The target is an ATP-binding region ATPase domain protein from Cyanophyceae.

Target sequence: MNASPIESPQAIIFELCLPNQLSELERLNPWLEECAVTIGLSTRGTFRLQLLLEEVVMNIFENAYPNGGEHLIDIQLMARDTGLTIRIEDDGVAFDQTIVPEKAPISGLEEVQIGGIGLQLVHSYSDQQEYMRQDSKNILTLHLTDHDSEEN

Starting minibinder sequence: MKTFKEIFDKVEEILKKLSPPALEGFKKFRKEFEKVPPEDSEEDILALKAFVRILIKKLKYKDKKNGGDNSYYFDLLEKAIR

Predicted structure:
């Protein structure tokens, strides 16, 4: 019997694929509610997860497809005993959602403060954020610890 | 130094004039929000502001499709969450 944990049999994986249309955003929260019930998130945890991901997906709708077209946004939620990992992929133009306006590079001259509230929420409601541009895709990974498993 | 009540009340006041259907949806959200015990009021105010930001974008989209010019009310909504 191995003493070291192995990351595979303990994970529960959920997937959703959304077209890049504003009307499809309404599918997100019911899907997240089903995920939350399955993994036993608290009411507060479910609410925060829904708001976080609605913000992330809206940022993609607004920024990833300036020329329009039909595209898909892939969302994977992986639940473990230690917390949640959410991976969001789009095939749009490069757009790093982890950049918070208050942390703009001093040497960079960025005039864009668009979505500052939303970008602050991503950092406030997740414990770690990672962005990667690979194979013409934006890949955002968010990590949430299971701090909302306690009830009052 | 805005409170949840100040933001909620102000947004509802504006939506009453701008979009009664959006007001009804926002009131439903308010009821759900108020069920969730806050752990950090600053963080929860940020969450409320983020929700209103998304609402504003959805309303602007619909207004543009319908040929509306409700920029005055959108400016008021944005001010309510600054």
């Amino acid at each position: 019997m191995n003493a070291s944990p192995i990351e595979s049999p303990q994970a529960i994986i959920f997937e959703l694929c959304l077209p890049n249309q504003l009307s499809e955003l309404e599918r997100l929260n019911p899907w997240l509610e089903e995920c939350a019930v399955t993994i036993g998130l608290s009411t507060r945890g479910t609410f925060r997860l829904q708001l976080l991901l609605e913000e992330v997906v809206m940022n993609i709708f607004e920024n990833a497809y300036p020329n329009g077209g039909e595209h898909l946004i892939d969302i994977q939620l992986m639940a473990r005993d230690t917390g949640l990992t959410i991976r969001i992929e789009d095939d749009g133009v490069a757009f790093d959602q982890t950049i918070v306006p208050e942390k703009a590079p001093i040497s960079g001259l960025e005039e864009v403060q668009i979505g500052g509230i939303g970008l602050q929420l991503v950092h406030s409601y997740s414990d770690q954020q990672e962005y990667m541009r690979q194979d013409s895709k934006n890949i955002l990974t968010l990590h949430l610890t299971d701090h909302d498993s306690e009830e009052n | 130094m805005k409170t949840f009540k100040e933001i909620f009340d102000k947004v509802e006041e504006i939506l009453k004039k701008l979009s009664p259907p959006a007001l009804e949806g926002f009131k439903k959200f308010r009821k759900e929000f108020e069920k969730v015990p806050p752990e950090d009021s600053e963080e929860d105010i940020l969450a409320l502001k983020a929700f209103v930001r998304i609402l504003i974008k959805k309303l602007k989209y619909k207004d543009k499709k319908n040929g509306g010019d409700n920029s005055y009310y959108f400016d008021l909504l944005e001010k309510a969450i600054r």

All structures and binding effects described here are computed, and would take experiments to confirm.

The first round makes the swap p.Glu43Arg in the binder's third helix, where the glutamate forms a salt bridge with target Arg48, hydrogen-bonds to target Ser124 and rests on target Tyr125. The predicted effect is neutral, so the parent sequence, the best design so far, stays. Arginine still lies against the serine and tyrosine, but brings a like charge near target Arg48. The original salt bridge appears to contribute little.

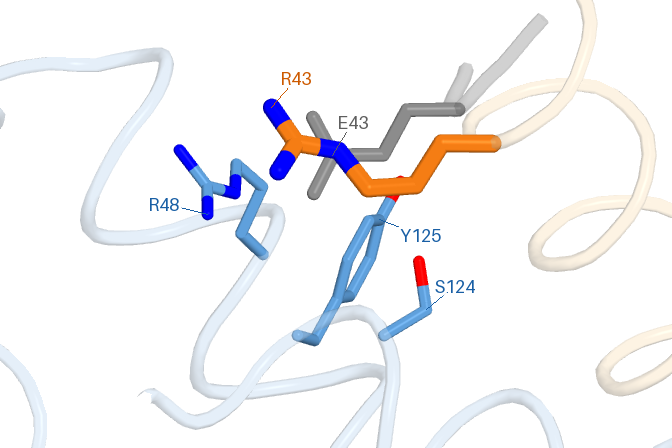
The swap p.Glu43Arg beside target Arg48, Ser124 and Tyr125, with the old side chain gray, the new one orange and target residues blue. Throughout, dashed lines are the polar contacts of just the one model drawn; the text counts only contacts that most of the models share.

Next, p.Glu43Leu/p.Phe51Trp replaces the same glutamate along with a phenylalanine that sits against target Leu51. The modelled interaction is essentially unchanged, and neither swap is kept. Leucine only grazes the glutamate's former partners, tryptophan keeps the contact with target Leu51, and binder Ala47 now meets target Phe47. Extra hydrophobic bulk brings no evident net gain.

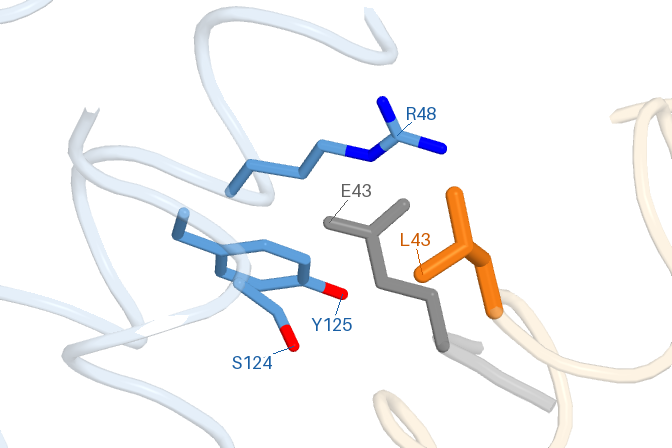
The swap p.Glu43Leu with target Arg48, Ser124 and Tyr125.

In p.Glu32Lys/p.Lys35Ala, both positions lie in the binder's second helix, and neither original residue has a lasting contact with the target. This variant is expected to be a stronger binder and becomes the parent sequence. The new Lys32 leans on target Phe47, while Ala35 makes no steady contact. Lysine's long hydrocarbon stem and positive tip can both suit an aromatic ring, though the gain cannot be assigned to either swap alone.

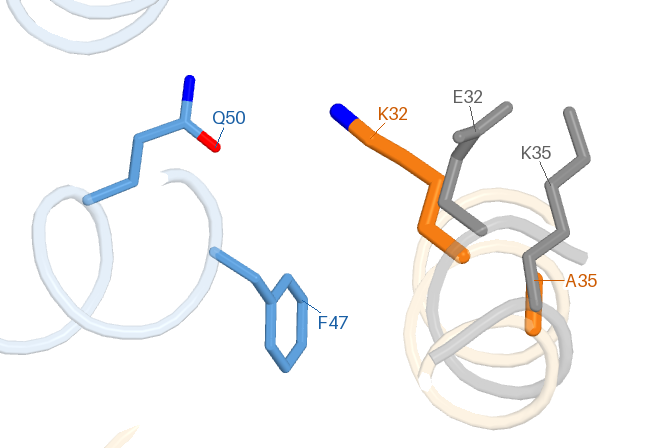
The swaps p.Glu32Lys/p.Lys35Ala with target Phe47 and Gln50.

The following round tests p.Lys64Pro, at a binder loop residue with no regular target partner. The modelled interaction gets stronger, and the proline is carried forward. It has no steady contact either, but its neighbours adjust: binder Ala50 reaches target Glu55, and binder Arg53 engages target Asn59 and Ile117. Meanwhile, binder Phe29, Glu43 and Asp44 let go of target Leu51, Ser124 and Arg48, respectively. Proline restricts the backbone, so it may act indirectly on how the preceding helix sits.

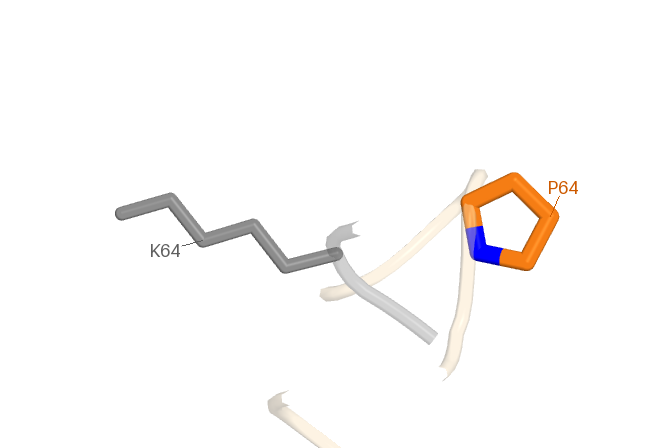
The swap p.Lys64Pro, with the old binder laid onto the new pose and no target residue close enough to draw.

With p.Glu43Lys/p.Glu78Asp, the binder gives up one glutamate that pairs with target Arg48 and touches target Tyr125, and another, in its fourth helix, that touches target Ile114. The predicted effect is strongly negative, and the parent sequence stands. Lys43 lies against the like-charged target Arg48 and gains a backbone hydrogen bond with target Tyr125, while the shorter Asp78 loses its contact. The whole pose shifts, separating binder Lys32 from target Phe47. Since arginine was tolerated at binder position 43, repulsion alone is an unconvincing explanation; the lost fourth-helix contact or the shift may matter too.

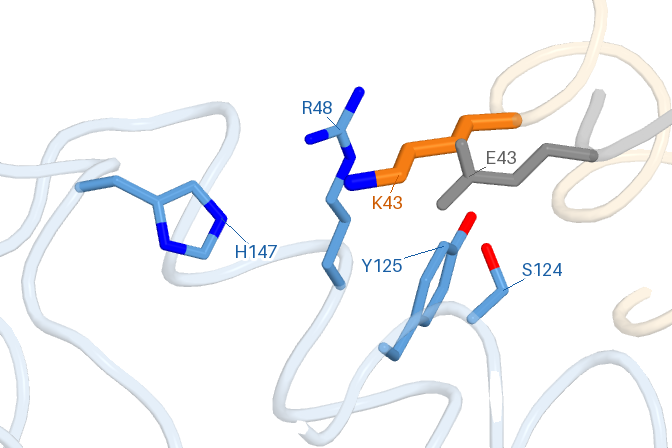
The swap p.Glu43Lys with target Arg48, Ser124, Tyr125 and His147.

Three binder residues change in p.Phe29Trp/p.Phe51Lys/p.Arg53Asn. The phenylalanines rest on target Phe47 and Leu51, respectively, and the arginine bridges to target Glu55 and Glu62 while also contacting target Asn59 and Ile117. The predicted effect is positive, and all three swaps enter the parent sequence. Trp29 stays on target Phe47, which binder Lys32 leaves. Lys51 keeps the contact with target Leu51 and adds a salt bridge to target Glu54, whereas Asn53 merely brushes target Ile117 and Gly118. Lysine plausibly fits a spot where a hydrophobic residue adjoins an acid, but the credit belongs to the trio, which succeeds despite giving up the arginine's bridges.

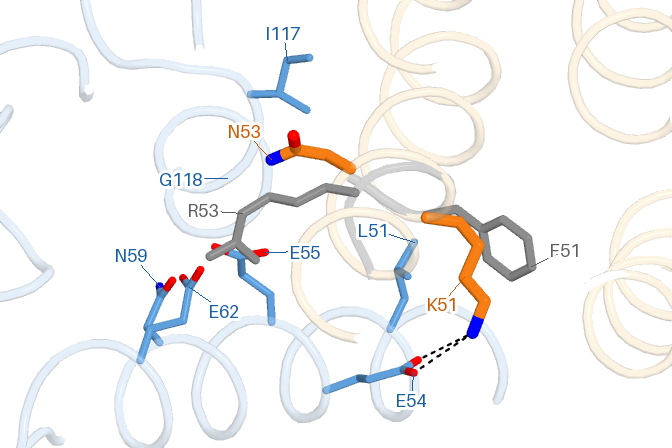
The swaps p.Arg53Asn/p.Phe51Lys with target Leu51, Glu54, Glu55, Asn59, Glu62, Ile117 and Gly118.

Then comes p.Val36Thr/p.Ile54Glu. The binder's loop valine touches target Arg44 and Phe47, and its isoleucine lies across target Glu54 and Glu55. A weaker binder is expected, so the pair is dropped. Thr36 retains only target Phe47. The new glutamate touches target Met58 but also crowds target Glu54, which loses its salt bridge with binder Lys58. Repulsion within this acidic patch is a likely cause, although the threonine may contribute.

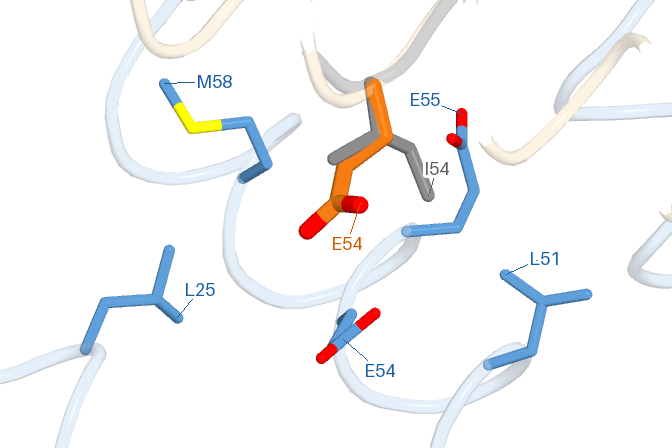
The swap p.Ile54Glu with target Leu25, Leu51, Glu54, Glu55 and Met58.

The round with p.Leu46Trp/p.Ala47Pro/p.Ala50Glu alters the binder's third helix. Leu46 contacts target Gln120 and Leu121, Ala47 skims target Phe47, Leu51, Leu121 and Tyr125, and Ala50 sits on target Leu121. The modelled interaction gets much weaker, and none of the swaps is retained. Trp46 trades target Leu121 for Tyr125, Pro47 meets target Phe47, and Glu50 lies on target Ile117 and Leu121 with its charge near target Glu55. Binder Glu43 and Lys49 lose their hold on target Arg48 and Ile117. Added bulk, a proline within a helix and an acid facing an acid could each do harm.

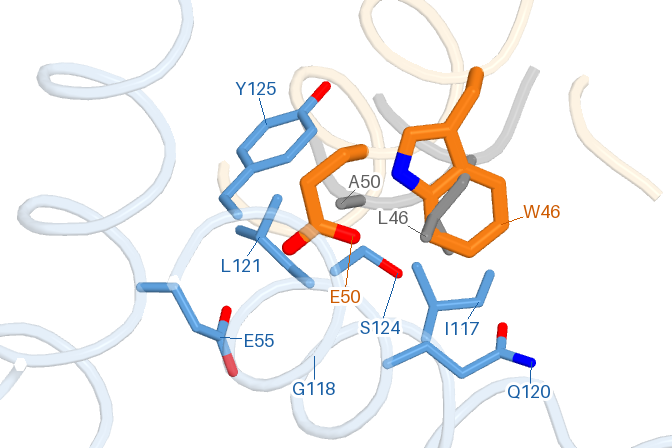
The swaps p.Leu46Trp/p.Ala50Glu with target Glu55, Ile117, Gly118, Gln120, Leu121, Ser124 and Tyr125.

The single swap p.Asp44Asn removes a binder charge that pairs with target Arg44. Predicted binding holds level, leaving the parent sequence in place. Asparagine hardly reaches the arginine, so this bridge seems dispensable, perhaps because binder Glu39 pairs with the same residue.

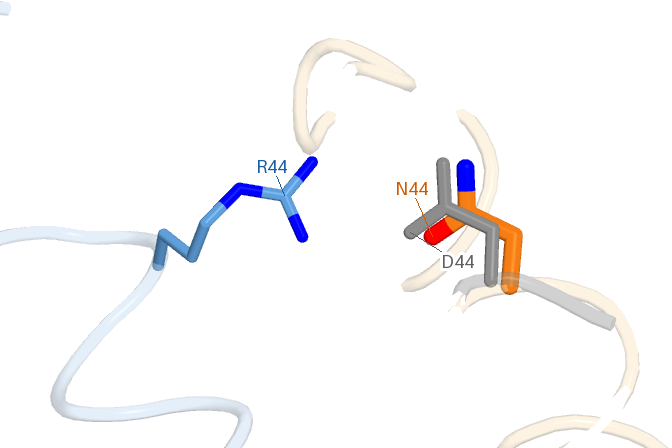
The swap p.Asp44Asn with target Arg44.

In p.Glu39Lys/p.Glu43Gln, the outgoing binder glutamates form salt bridges with target Arg44 and Arg48, respectively. The modelled interaction is about as strong as before, and the swaps are set aside. Lys39 rests against target Arg44, and Gln43 hydrogen-bonds to target Arg48 and Ser124. These arginines apparently accept other contacts in place of charge pairs.

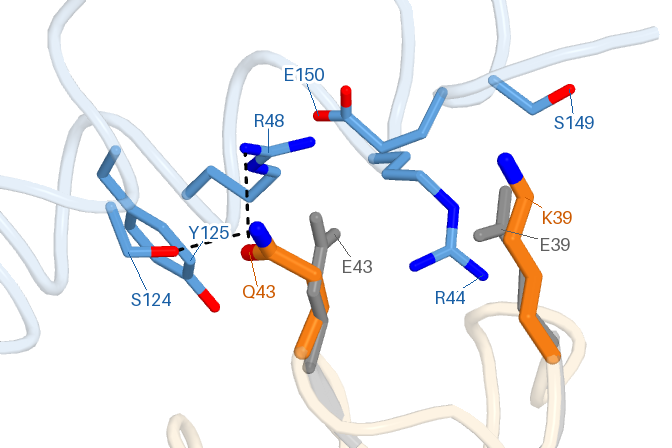
The swaps p.Glu43Gln/p.Glu39Lys with target Arg44, Arg48, Ser124, Tyr125, Ser149 and Glu150.

Another round applies p.Lys51Arg to the binder lysine that touches target Leu51 and bridges to target Glu54. Here the predicted effect is negative, and lysine stays. Arginine keeps both interactions, while binder Lys58 slips off target Leu22. The contacts explain little, though arginine's broad, flat tip may fit less comfortably.

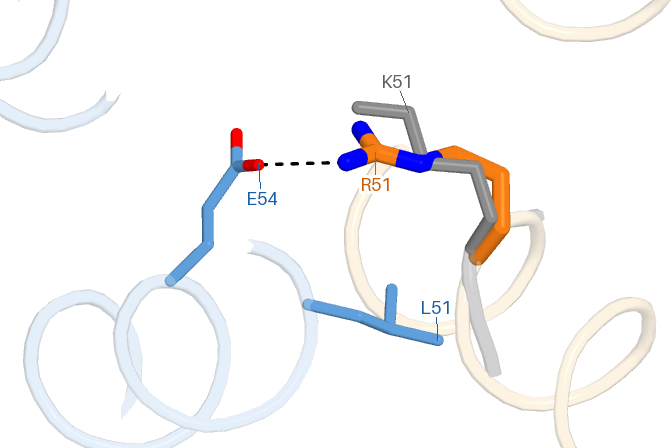
The swap p.Lys51Arg with target Leu51 and Glu54.

The swap p.Lys58Ala trims a binder side chain that lies along target Leu22, Leu25 and Glu54 and forms a salt bridge with the last. No real change in binding is predicted, and the parent sequence is retained. Alanine touches only target Leu22. Binder Lys51, already paired with target Glu54, may make a second bridge redundant.

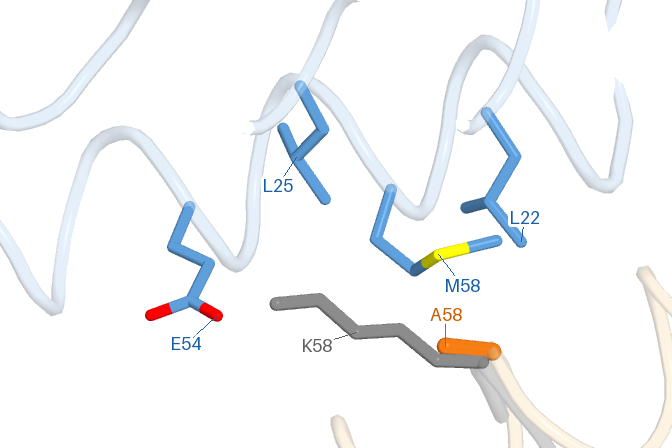
The swap p.Lys58Ala with target Leu22, Leu25, Glu54 and Met58.

Next is p.Phe4Ile/p.Lys57Arg. Phe4, in the binder's first helix, has no steady target contact, while binder Lys57 bridges to target Glu55 and Glu62, hydrogen-bonds to target Asn59 and lies against target Met58. The modelled interaction gets stronger, making this the new parent sequence. Ile4 also stays off the interface, and Arg57 keeps all the lysine's partners. Arginine can donate hydrogen bonds in several directions, which may suit this polar cluster, but an indirect effect of the isoleucine cannot be excluded.

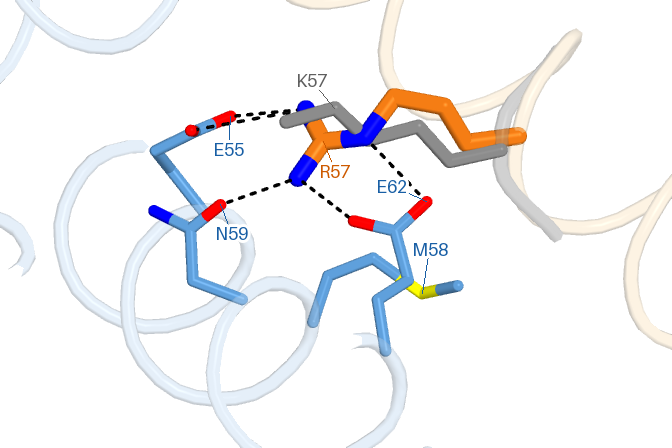
The swap p.Lys57Arg with target Glu55, Met58, Asn59 and Glu62.

Two binder alanines are exchanged in p.Ala47Gly/p.Ala50Asn: the first lightly touches target Phe47, Leu51, Leu121 and Tyr125, and the second rests on target Leu121. The result is expected to be a weaker binder and is discarded. Gly47 makes a backbone hydrogen bond with target Tyr125, and Asn50 bonds to target Glu55 while staying on target Leu121. Elsewhere, binder Lys32 loses a hydrogen bond to target Gln50, and binder Arg57 sits less closely against target Glu62. The new bonds may not repay the cost of a flexible glycine in the helix and a polar group on a hydrophobic surface.

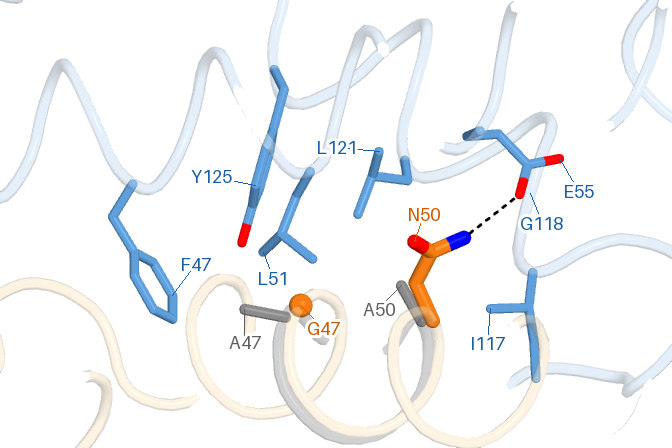
The swaps p.Ala50Asn/p.Ala47Gly with target Phe47, Leu51, Glu55, Ile117, Gly118, Leu121 and Tyr125.

In the binder loop, p.Val36Ala/p.Glu39Gln replaces the valine touching target Arg44 and Phe47 and the glutamate paired with target Arg44. The predicted effect is negligible, so neither is adopted. Ala36 still meets target Phe47, Gln39 rests on target Arg44, and binder Glu43 picks up a bridge to that arginine, possibly compensating.

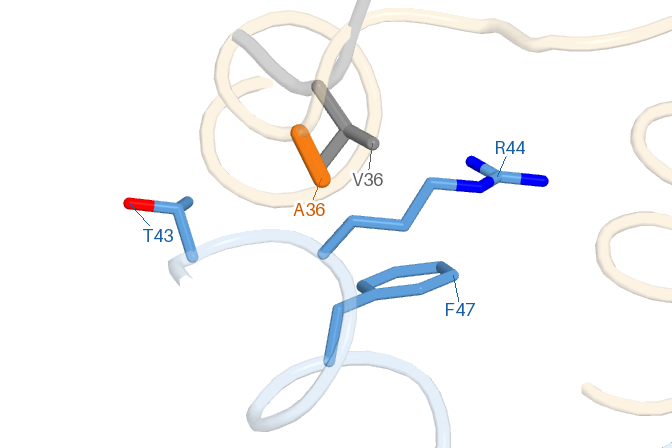
The swap p.Val36Ala with target Thr43, Arg44 and Phe47.

The round with p.Pro37Glu/p.Glu43Asp/p.Lys62Arg involves binder Pro37, which has a backbone hydrogen bond with target Arg44; Glu43, which contacts target Arg48 and Tyr125; and Lys62, which touches target Leu22. Modelled binding stays much the same, as does the parent sequence. Glu37 has no steady partner, Asp43 keeps the bridge to target Arg48, and Arg62 remains on target Leu22. Binder Glu39 also parts from target Arg44, again suggesting a forgiving region.

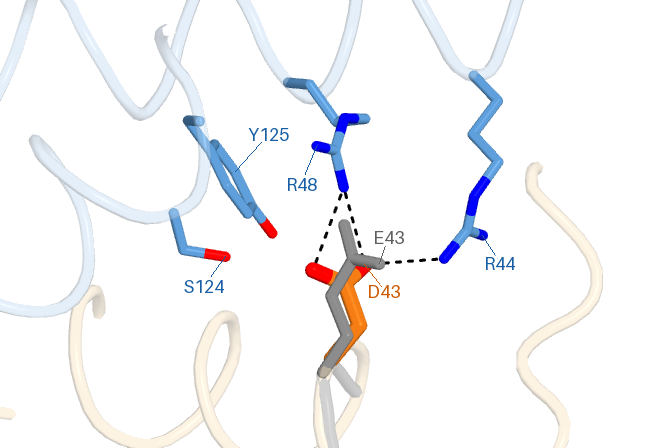
The swap p.Glu43Asp with target Arg44, Arg48, Ser124 and Tyr125.

The best design overall carries p.Phe4Ile/p.Phe29Trp/p.Glu32Lys/p.Lys35Ala/p.Phe51Lys/p.Arg53Asn/p.Lys57Arg/p.Lys64Pro. It is expected to be a much stronger binder than the starting design, and its interface is predicted with confidence.

Final sequence: MKTIKEIFDKVEEILKKLSPPALEGFKKWRKKFEAVPPEDSEEDILALKAKVNILIRKLKYKDPKNGGDNSYYFDLLEKAIR

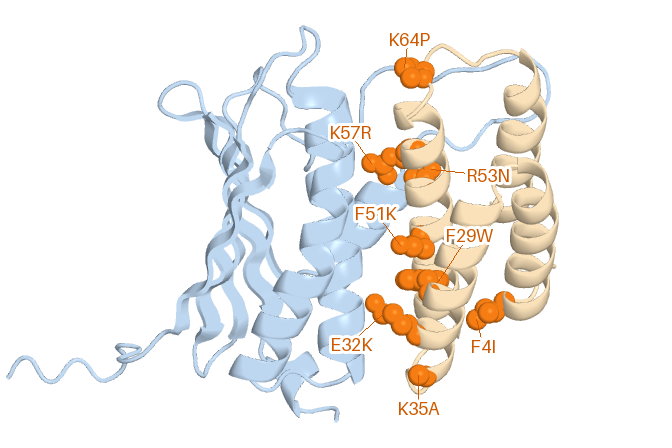
The final complex, with the target pale blue, the binder pale orange and side chains that differ from the start as orange spheres.

For this target, the predictions favor a binder that covers the hydrophobic patches and offers positive charge to the acidic one. Aromatic residues at binder positions 29 and 33 cover target Phe47, with binder Lys32 bonding to target Gln50 nearby. The binder's third helix carries most of the interface. Its Leu46, Lys49 and small alanines at 47 and 50 face the region of target Ile117, Gln120 and Leu121, and its Tyr61 lies on target Leu22 and Met58. Against target Glu54, Glu55 and Glu62, the favored arrangement is lysine rather than arginine at binder position 51, uncharged isoleucine at 54 and arginine at 57. Proline in the following loop, at 64, helps modelled binding without a steady contact of its own.

Individual salt bridges to target Arg44 and Arg48, and the one from binder Lys58, appear optional. The predictions disfavor combinations that put an acid at binder position 50 or 54, bring proline or glycine into position 47, or join lysine at 43 with a shortened side chain at 78.